Scientist: The target is a bacterial propanediol dehydratase, possibly just one domain of it, with this sequence: MYVEQERPTVKIFFHEGPRSAALLRQIGFGLEEEGIPYEAVADSSEDEACGLAWNAARASQMEVGIGIDAGTVALHYAKLDRDRPLLKTAAASDSEEIRVIGTNAGRLVKKLPLKITESIVDKVVK

The binder is an antibody Fv, starting as: VH: QVQLQQSDAELVKPGASVKISCKASGYTFTELNMHWVKQKPEQGLEWIGYIYPRTGDTKYNEKFKGKATLTADKSSSTAYMQLNSLTSEDSAVYFCKMGSSGYWGQGTTLTVSS VL: DIVMTQSQKFMSTSLGNRVSVTCKASQNIRNRLAWFQQKPGQSPKTLIYSASYRNSGVPDRFTGSGSGTDFTLTINNVQSEDLAEYFCQQDRSLPITFGGGTKLEIK

Modelled complex:
């Protein structure tokens, strides 16, 4: 018997910065509460959270990705248009709003209704 | 409170090896790359490389391949840098750094004396 | 490798003045630039990350600006504790590279 392939995860692509550990911890709490595995990778290939999130979604077998730049946390799904992430919030948002991005990533994987906050509602409506 | 505590200053002879430690506290050690930087007064700051403590994966500045070896011990939250075949050019202050723009350790002065 | 150039090696100023420290990248690094402050006898401290975001605890008299290849750290109302060397760093591409530093003296 040999070890199975790596399990599918939600991917988080992020610019390294002083707040990275705190942001990753809160997002991780949200994903863990939904029971969804995730993997975070430092990445500088894209300028903005939207592009990072889209690349992360495309790298994810679960087709869900999160991108983090200095100002923004974005949730993306591989089947959306690159320029239209599902959700965005400010990186300076309180820990509850940051955690909700992880929760909604998990809910997206499970095809459950997303949790709504003031900042998320304005970003989703199109 | 994030803290990176480095090992004490070293005085060594040419040709020797040294291992500098960096003990992390105040954050989850496995979540961020640990970077190492060399500082000499006339040459400024040089990035040596990083290690990702969760996996042990490393990236090195080509200049330091064969000179530096980076390792990490997850159980003690400690990163290590070994420097081999020391010469006077290796005399410098060495820093560990949490992420590319995070907290810096206090520095470890290495003196290579003939 | 991306070369980071700080053309001003030394700068001297008086308390209360405004100073600008410049940094130029040899190629487009977008906003992937950090500024560090190193006071005599101390380790570096992060002031600015991602070109313009102030690190926690850094006074608002420190501001970062620029993108692409040309970046500036501006220090308004210079204080005596601002005596330090200032370095820029890019993390757009490996290897990570630093500017040569700018030493600020207060007279």
């Amino acid at each position: 018997m040999y070890v199975e392939q790596e399990r599918p995860t939600v991917k988080i692509f992020f610019h390294e910065g002083p707040r990275s550990a705190a942001l990753l911890r809160q997002i991780g709490f949200g994903l863990e509460e939904e029971g969804i595995p995730y993997e975070a990778v430092a990445d500088s290939s894209e300028d903005e959270a939207c592009g990072l999130a889209w690349n992360a979604a495309r790298a994810s077998q679960m087709e869900v990705g999160i991108g983090i730049d200095a100002g923004t946390v974005a949730l993306h799904y591989a089947k959306l248009d690159r320029d239209r992430p599902l959700l965005k919030t400010a990186a300076a948002s309180d820990s509850e709003e940051i955690r909700v991005i992880g929760t909604n990533a998990g809910r997206l994987v499970k095809k459950l209704p997303l949790k709504i906050t003031e900042s998320i509602v304005d970003k989703v409506v199109k | 409170q994030v803290q990176l505590q480095q090992s004490d200053a070293e005085l060594v002879k040419p040709g020797a090896s040294v291992k500098i430690s960096c003990k992390a506290s105040g954050y989850t050690f496995t979540e961020l790359n640990m970077h190492w930087v060399k500082q000499k007064p006339e040459q400024g700051l040089e990035w040596i490389g990083y290690i990702y403590p969760r996996t042990g994966d490393t990236k090195y500045n080509e200049k330091f391949k064969g000179k530096a070896t980076l390792t990490a011990d997850k159980s003690s939250s400690t990163a290590y840098m070994q420097l081999n075949s020391l010469t006077s050019e290796d005399s410098a202050v060495y820093f560990c750094k949490m992420g590319s723009s995070g907290y810096w350790g206090q520095g470890t002065t290495l003196t290579v004396s003939s | 490798d991306i070369v980071m150039t700080q053309s001003q090696k030394f700068m001297s100023t008086s308390l209360g003045n405004r100073v600008s420290v410049t940094c130029k990248a040899s190629q487009n690094i977008r906003n992937r630039l950090a500024w560090f402050q190193q006071k005599p006898g101390q380790s570096p401290k992060t002031l600015i990350y991602s070109a313009s975001y102030r690190n926690s605890g850094v006074p608002d008299r420190f501001t970062g600006s620029g993108s692409g290849t040309d970046f500036t750290l501006t220090i308004n109302n210079v204080q005596s504790e601002d005596l330090a060397e200032y370095f820029c760093q890019q993390d757009r591409s490996l290897p990570i590279t630093f500017g040569g530093g700018t030493k600020l003296e207060i007279k």

Where does it sit?

Colleague: Over the target's Glu16 loop, the following helix, the strand around Glu39, and loops carrying Asp47 and Ala70. H: and L: mark the antibody's heavy and light chains, each numbered sequentially; unprefixed residues are the target's. All structures and binding effects here are computed, not measured.

Scientist: H:Glu31 in CDR-H1 only grazes Phe14, Ala21, Leu24 and Arg25. What does H:Glu31 to His do?

Colleague: Predicted binding is stronger, and this becomes the baseline. Histidine packs against Leu24 and hydrogen-bonds to Tyr38, while H:Arg54 gains a salt bridge to Glu39. A polar ring probably suits this partly hydrophobic patch better than a carboxylate.

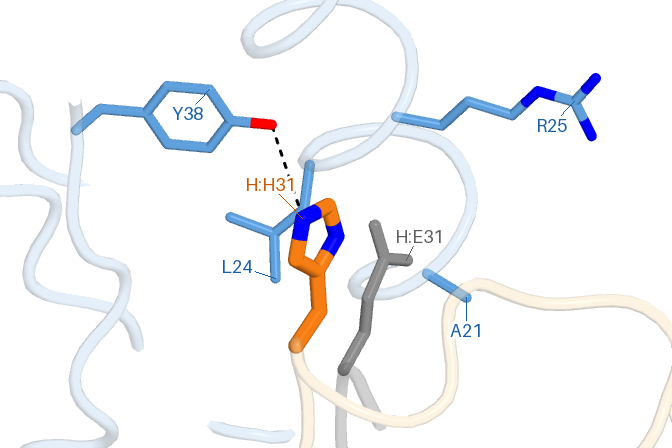
H:Glu31 to His beside Leu24 and Tyr38, with the old side chain gray, the new orange and target residues blue. Throughout, dashed lines are the polar contacts of just the one model drawn; some don't hold up in repeat predictions, and the text doesn't count them.

Scientist: Then H:His31 to Tyr, with H:Ser100 to Asn, whose backbone hydrogen-bonds to Glu16?

Colleague: That mutant underperforms in silico. Asparagine keeps the backbone bond, and tyrosine rests on Leu24 and Arg25. Losing the Tyr38 bond may matter, but either mutation could be responsible.

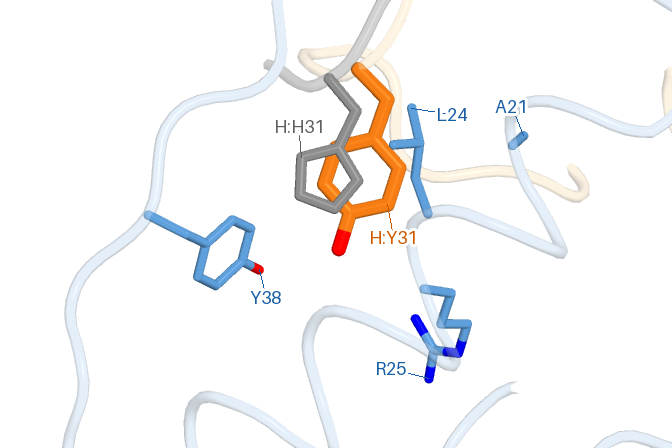
H:His31 to Tyr near Leu24, Arg25 and Tyr38.

Scientist: H:Ser101 bonds to Glu16's backbone; L:Arg30 bonds to Ser45's and salt-bridges Asp47. What about H:Ser101 to Asn plus L:Arg30 to Lys?

Colleague: The pair is expected to enhance affinity and joins the baseline. Asparagine retains the bond, lysine merely packs against Asp47, and H:Tyr52 gains a hydrogen bond to Glu39. These contacts don't clearly explain the gain.

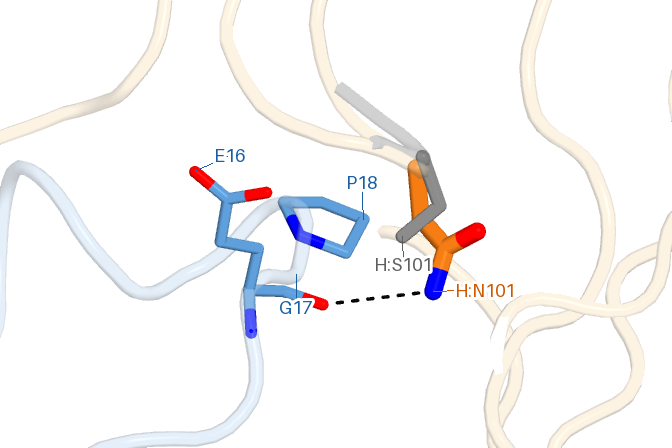
H:Ser101 to Asn beside Glu16, Gly17 and Pro18.

Scientist: H:His35 hydrogen-bonds to Glu16, and H:Tyr52 to Glu39 and Ala40's backbone. Suppose we combine H:His35 to Asn and H:Tyr52 to Asp?

Colleague: Predicted binding is far weaker. Neither replacement holds a steady contact, and H:Asn33 loses a Glu16 bond. Both may be too short, and Glu39 could repel the aspartate.

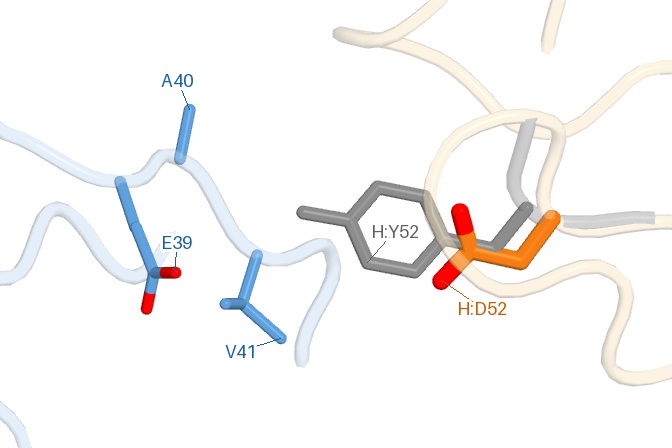
H:Tyr52 to Asp near Glu39, Ala40 and Val41.

Scientist: H:Arg54 in CDR-H2 salt-bridges Glu39. How does H:Arg54 to Lys fare?

Colleague: It is predicted to bind worse. Lysine only brushes Tyr38 and Glu39, and H:Tyr52 loses its Glu39 bond too. In this setting, charge alone apparently cannot replace arginine's reach and multiple hydrogen-bond donors.

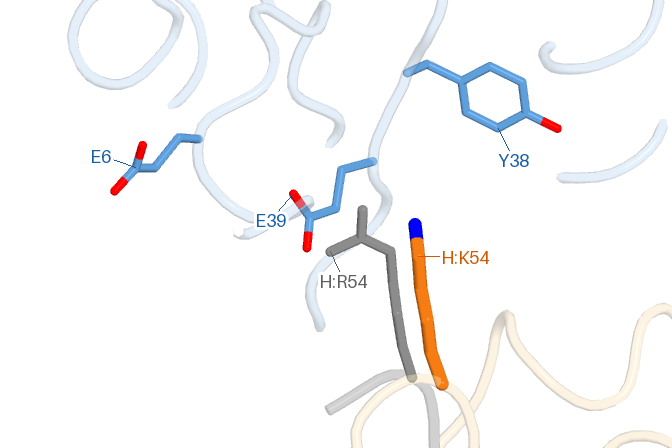
H:Arg54 to Lys near Tyr38 and Glu39.

Scientist: And H:Arg54 to Met, with H:Asn101 to Gln at the residue bonding to Glu16's backbone?

Colleague: This is expected to be a weaker binder. Uncharged methionine finds no lasting contact, and the longer glutamine hardly meets the loop. Either loss could outweigh the contacts gained elsewhere with Glu16 and Pro18.

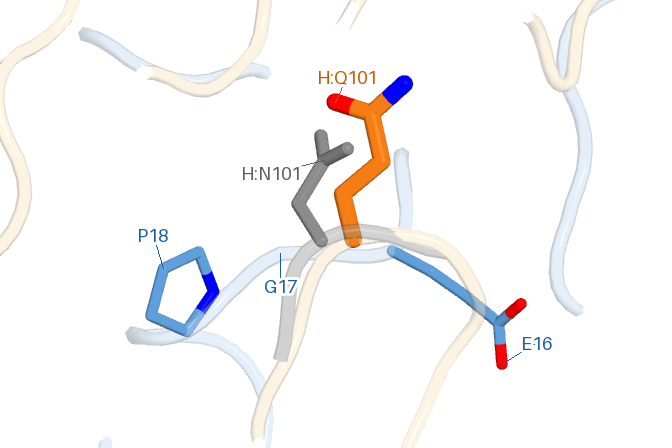
H:Asn101 to Gln beside Glu16, Gly17 and Pro18.

Scientist: H:Leu32 packs against Phe14 and Ala21. What happens with H:Leu32 to Thr?

Colleague: Predicted binding is much weaker. Threonine just skims Leu24, and neighboring H:Asn33 loses its backbone bond to Glu16. Leucine's hydrophobic fit probably helps position the loop.

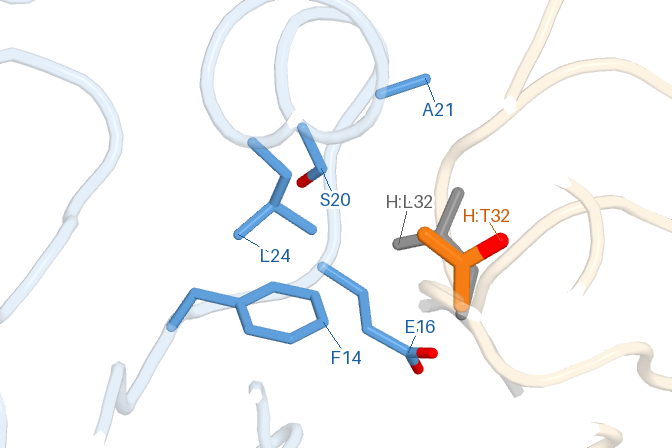
H:Leu32 to Thr near Phe14, Ala21 and Leu24.

Scientist: H:Tyr27 rests on Ala21. What if H:Tyr27 to Ile accompanies H:Tyr52 to Asp, at the Glu39 and Ala40 contact?

Colleague: The mutant is predicted to bind far worse. Isoleucine still reaches Ala21, but aspartate again makes no stable contact. That repeat casts suspicion on the aspartate without clearing the isoleucine.

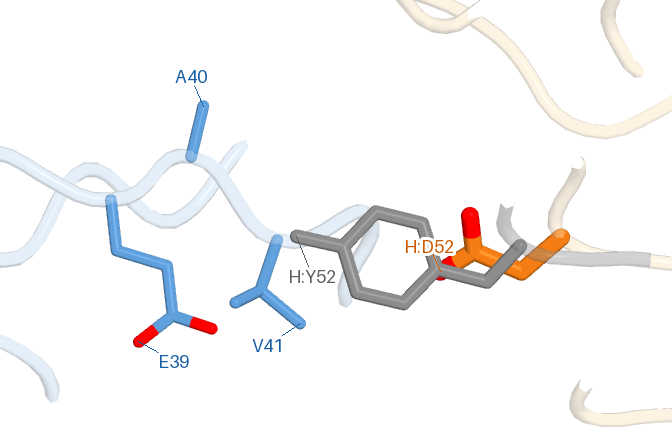
H:Tyr52 to Asp alongside Glu39, Ala40 and Val41.

Scientist: Take those Ala21 and Glu16 contacts again: H:Tyr27 to Phe with H:Ser100 to Tyr?

Colleague: It underperforms badly in silico. No reliable binding arrangement emerges, so contacts cannot be read. Tyrosine might crowd Glu16, though the missing hydroxyl at H:27 could also matter.

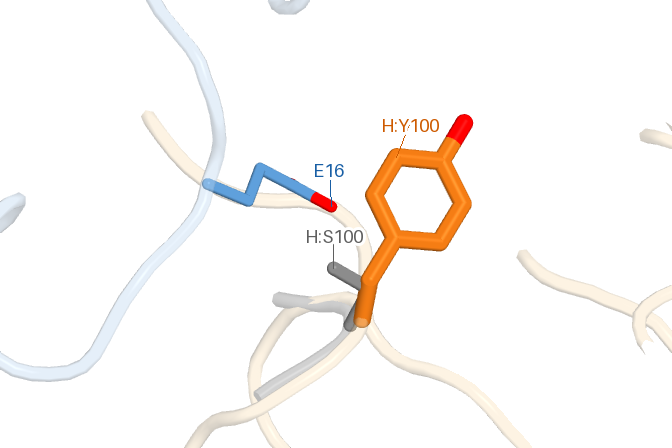
H:Ser100 to Tyr near Glu16.

Scientist: L:Lys30 in CDR-L1 lies against Asp47. What about L:Lys30 to His?

Colleague: It is expected to reduce affinity sharply. The antibody docks differently, with histidine lacking a steady partner. A shorter, mostly neutral side chain may hold that acidic edge poorly.

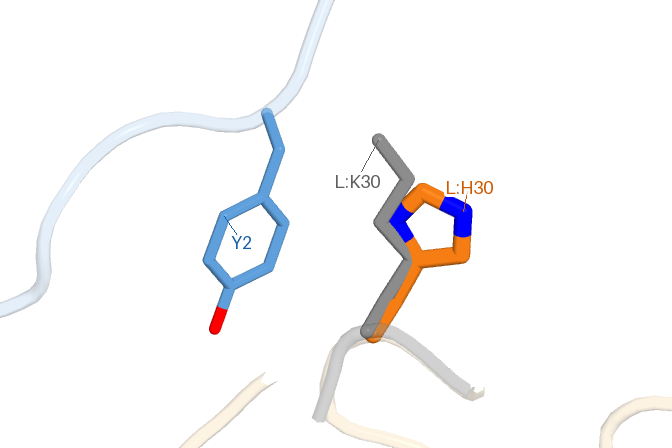
L:Lys30 to His with target Tyr2, the old binder overlaid on the new pose.

Scientist: Back at the Ala21 contact, H:Tyr27 to Arg?

Colleague: Predicted binding is far weaker. Arginine makes no persistent contact, the antibody shifts, and contacts with Leu24 and Glu39 disappear. The tyrosine may support CDR-H1's placement.

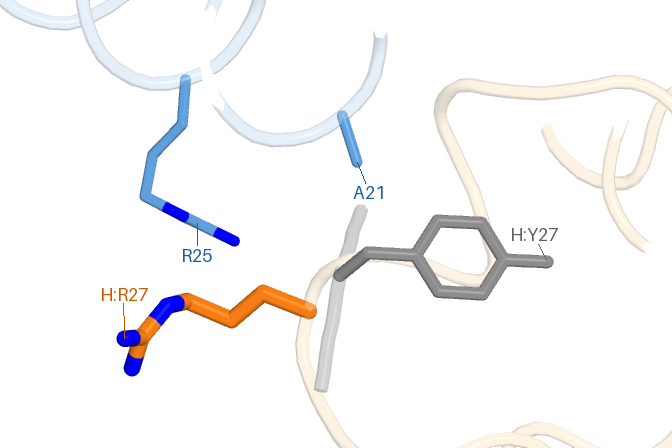
H:Tyr27 to Arg near Ala21 and Arg25.

Scientist: L:Tyr53 covers Ala70 and Gly71, and L:Arg92 salt-bridges Asp47. How about L:Tyr53 to Phe with L:Arg92 to Asn?

Colleague: This is expected to be a much weaker binder. Phenylalanine preserves the packing, while asparagine scarcely reaches Ser44. The lost salt bridge is the likelier cause, though neither mutation appears alone.

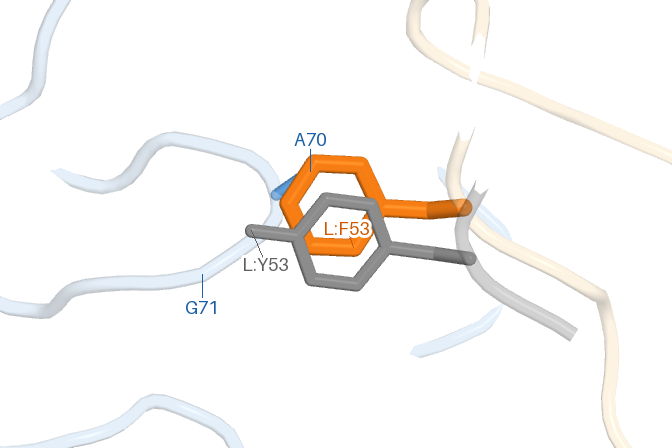
L:Tyr53 to Phe beside Ala70 and Gly71.

Scientist: And L:Lys30 to Glu, at the Asp47 contact?

Colleague: That is predicted to bind much worse. It puts two negative charges close together, so repulsion is the likely reason.

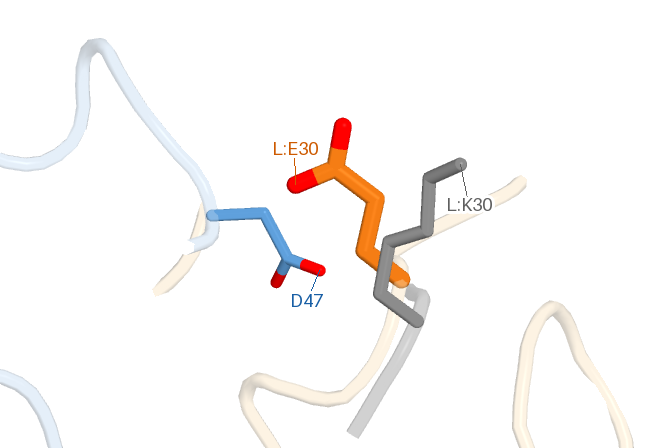
L:Lys30 to Glu near Asp47.

Scientist: What about H:Leu32 to Trp, where leucine meets Phe14 and Ala21?

Colleague: It underperforms heavily in silico, with no trustworthy placement on the target. Tryptophan is probably too bulky; together with threonine, it suggests a spot demanding a medium-sized hydrophobic group.

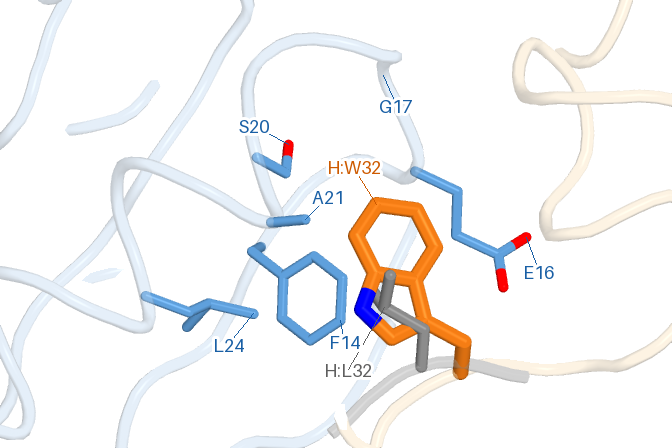
H:Leu32 to Trp near Phe14, Ser20 and Ala21.

Scientist: H:Tyr52 and H:Arg54 both engage Glu39, and the tyrosine also bonds to Ala40. What of H:Tyr52 to Arg with H:Arg54 to Lys?

Colleague: The mutant outperforms the baseline in silico and replaces it. H:Arg52 salt-bridges Glu39, keeps the Ala40 backbone bond and packs against Val41. H:Lys54 leans on Glu39, though H:Asn33 loses one Glu16 bond. Since the lysine alone was unfavorable, the new arginine probably drives the gain by taking over the salt bridge.

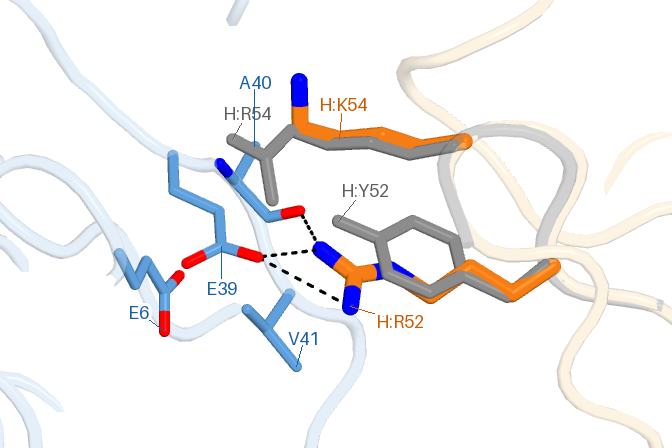
H:Tyr52 to Arg and H:Arg54 to Lys beside Glu39, Ala40 and Val41.

Scientist: From there, H:Arg52 to Met on that strand, with L:Lys30 to Tyr against Asp47?

Colleague: Predicted binding is far weaker. Methionine loses arginine's contacts, and H:Lys54 leaves Glu39, although tyrosine still touches Asp47. Both mutations remove a positive charge beside an acid, so both may contribute.

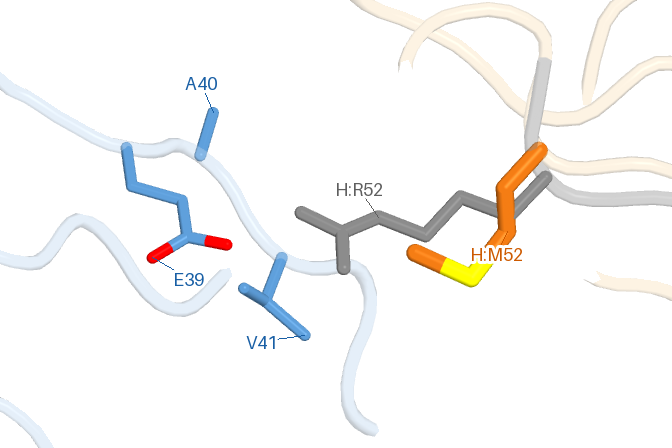
H:Arg52 to Met near Glu39, Ala40 and Val41.

Scientist: Which design comes out best?

Colleague: The one carrying H:Glu31 to His, H:Tyr52 to Arg, H:Arg54 to Lys, H:Ser101 to Asn and L:Arg30 to Lys. It is predicted to bind far better than the start, with a confidently modelled interface: VH: QVQLQQSDAELVKPGASVKISCKASGYTFTHLNMHWVKQKPEQGLEWIGYIRPKTGDTKYNEKFKGKATLTADKSSSTAYMQLNSLTSEDSAVYFCKMGSNGYWGQGTTLTVSS VL: DIVMTQSQKFMSTSLGNRVSVTCKASQNIKNRLAWFQQKPGQSPKTLIYSASYRNSGVPDRFTGSGSGTDFTLTINNVQSEDLAEYFCQQDRSLPITFGGGTKLEIK

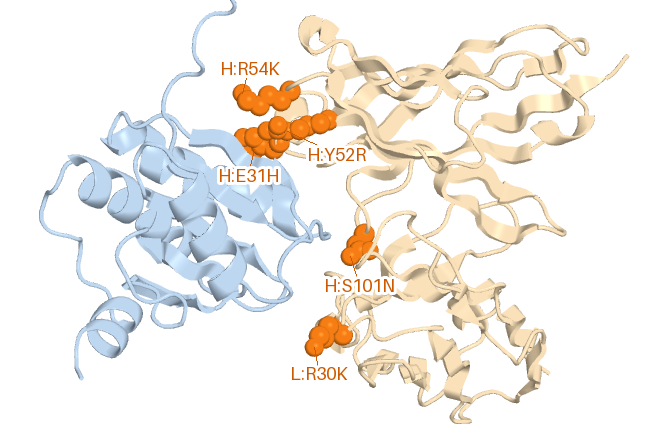
The final complex, target pale blue and binder pale orange, with changed side chains as orange spheres.

Scientist: So what does this target want?

Colleague: The predictions favor positive side chains facing its acids: H:Arg52 and H:Lys54 at Glu39, L:Lys30 and L:Arg92 at Asp47. Glu16 takes hydrogen bonds from H:His35, H:Asn101 and the backbones of H:Asn33 and H:Ser100. Against Phe14 and the helix, they favor leucine at H:32, flanked by H:Tyr27 and H:His31. L:Tyr49 and L:Tyr53 supply aromatic cover around Ala70, and L:Arg32, never varied, bonds to His15.

They disfavor acids or lost positive charge near Glu39 and Asp47, a small polar or oversized residue at H:32, arginine at H:27 and, less certainly because those mutations came paired, longer side chains at H:100 and H:101.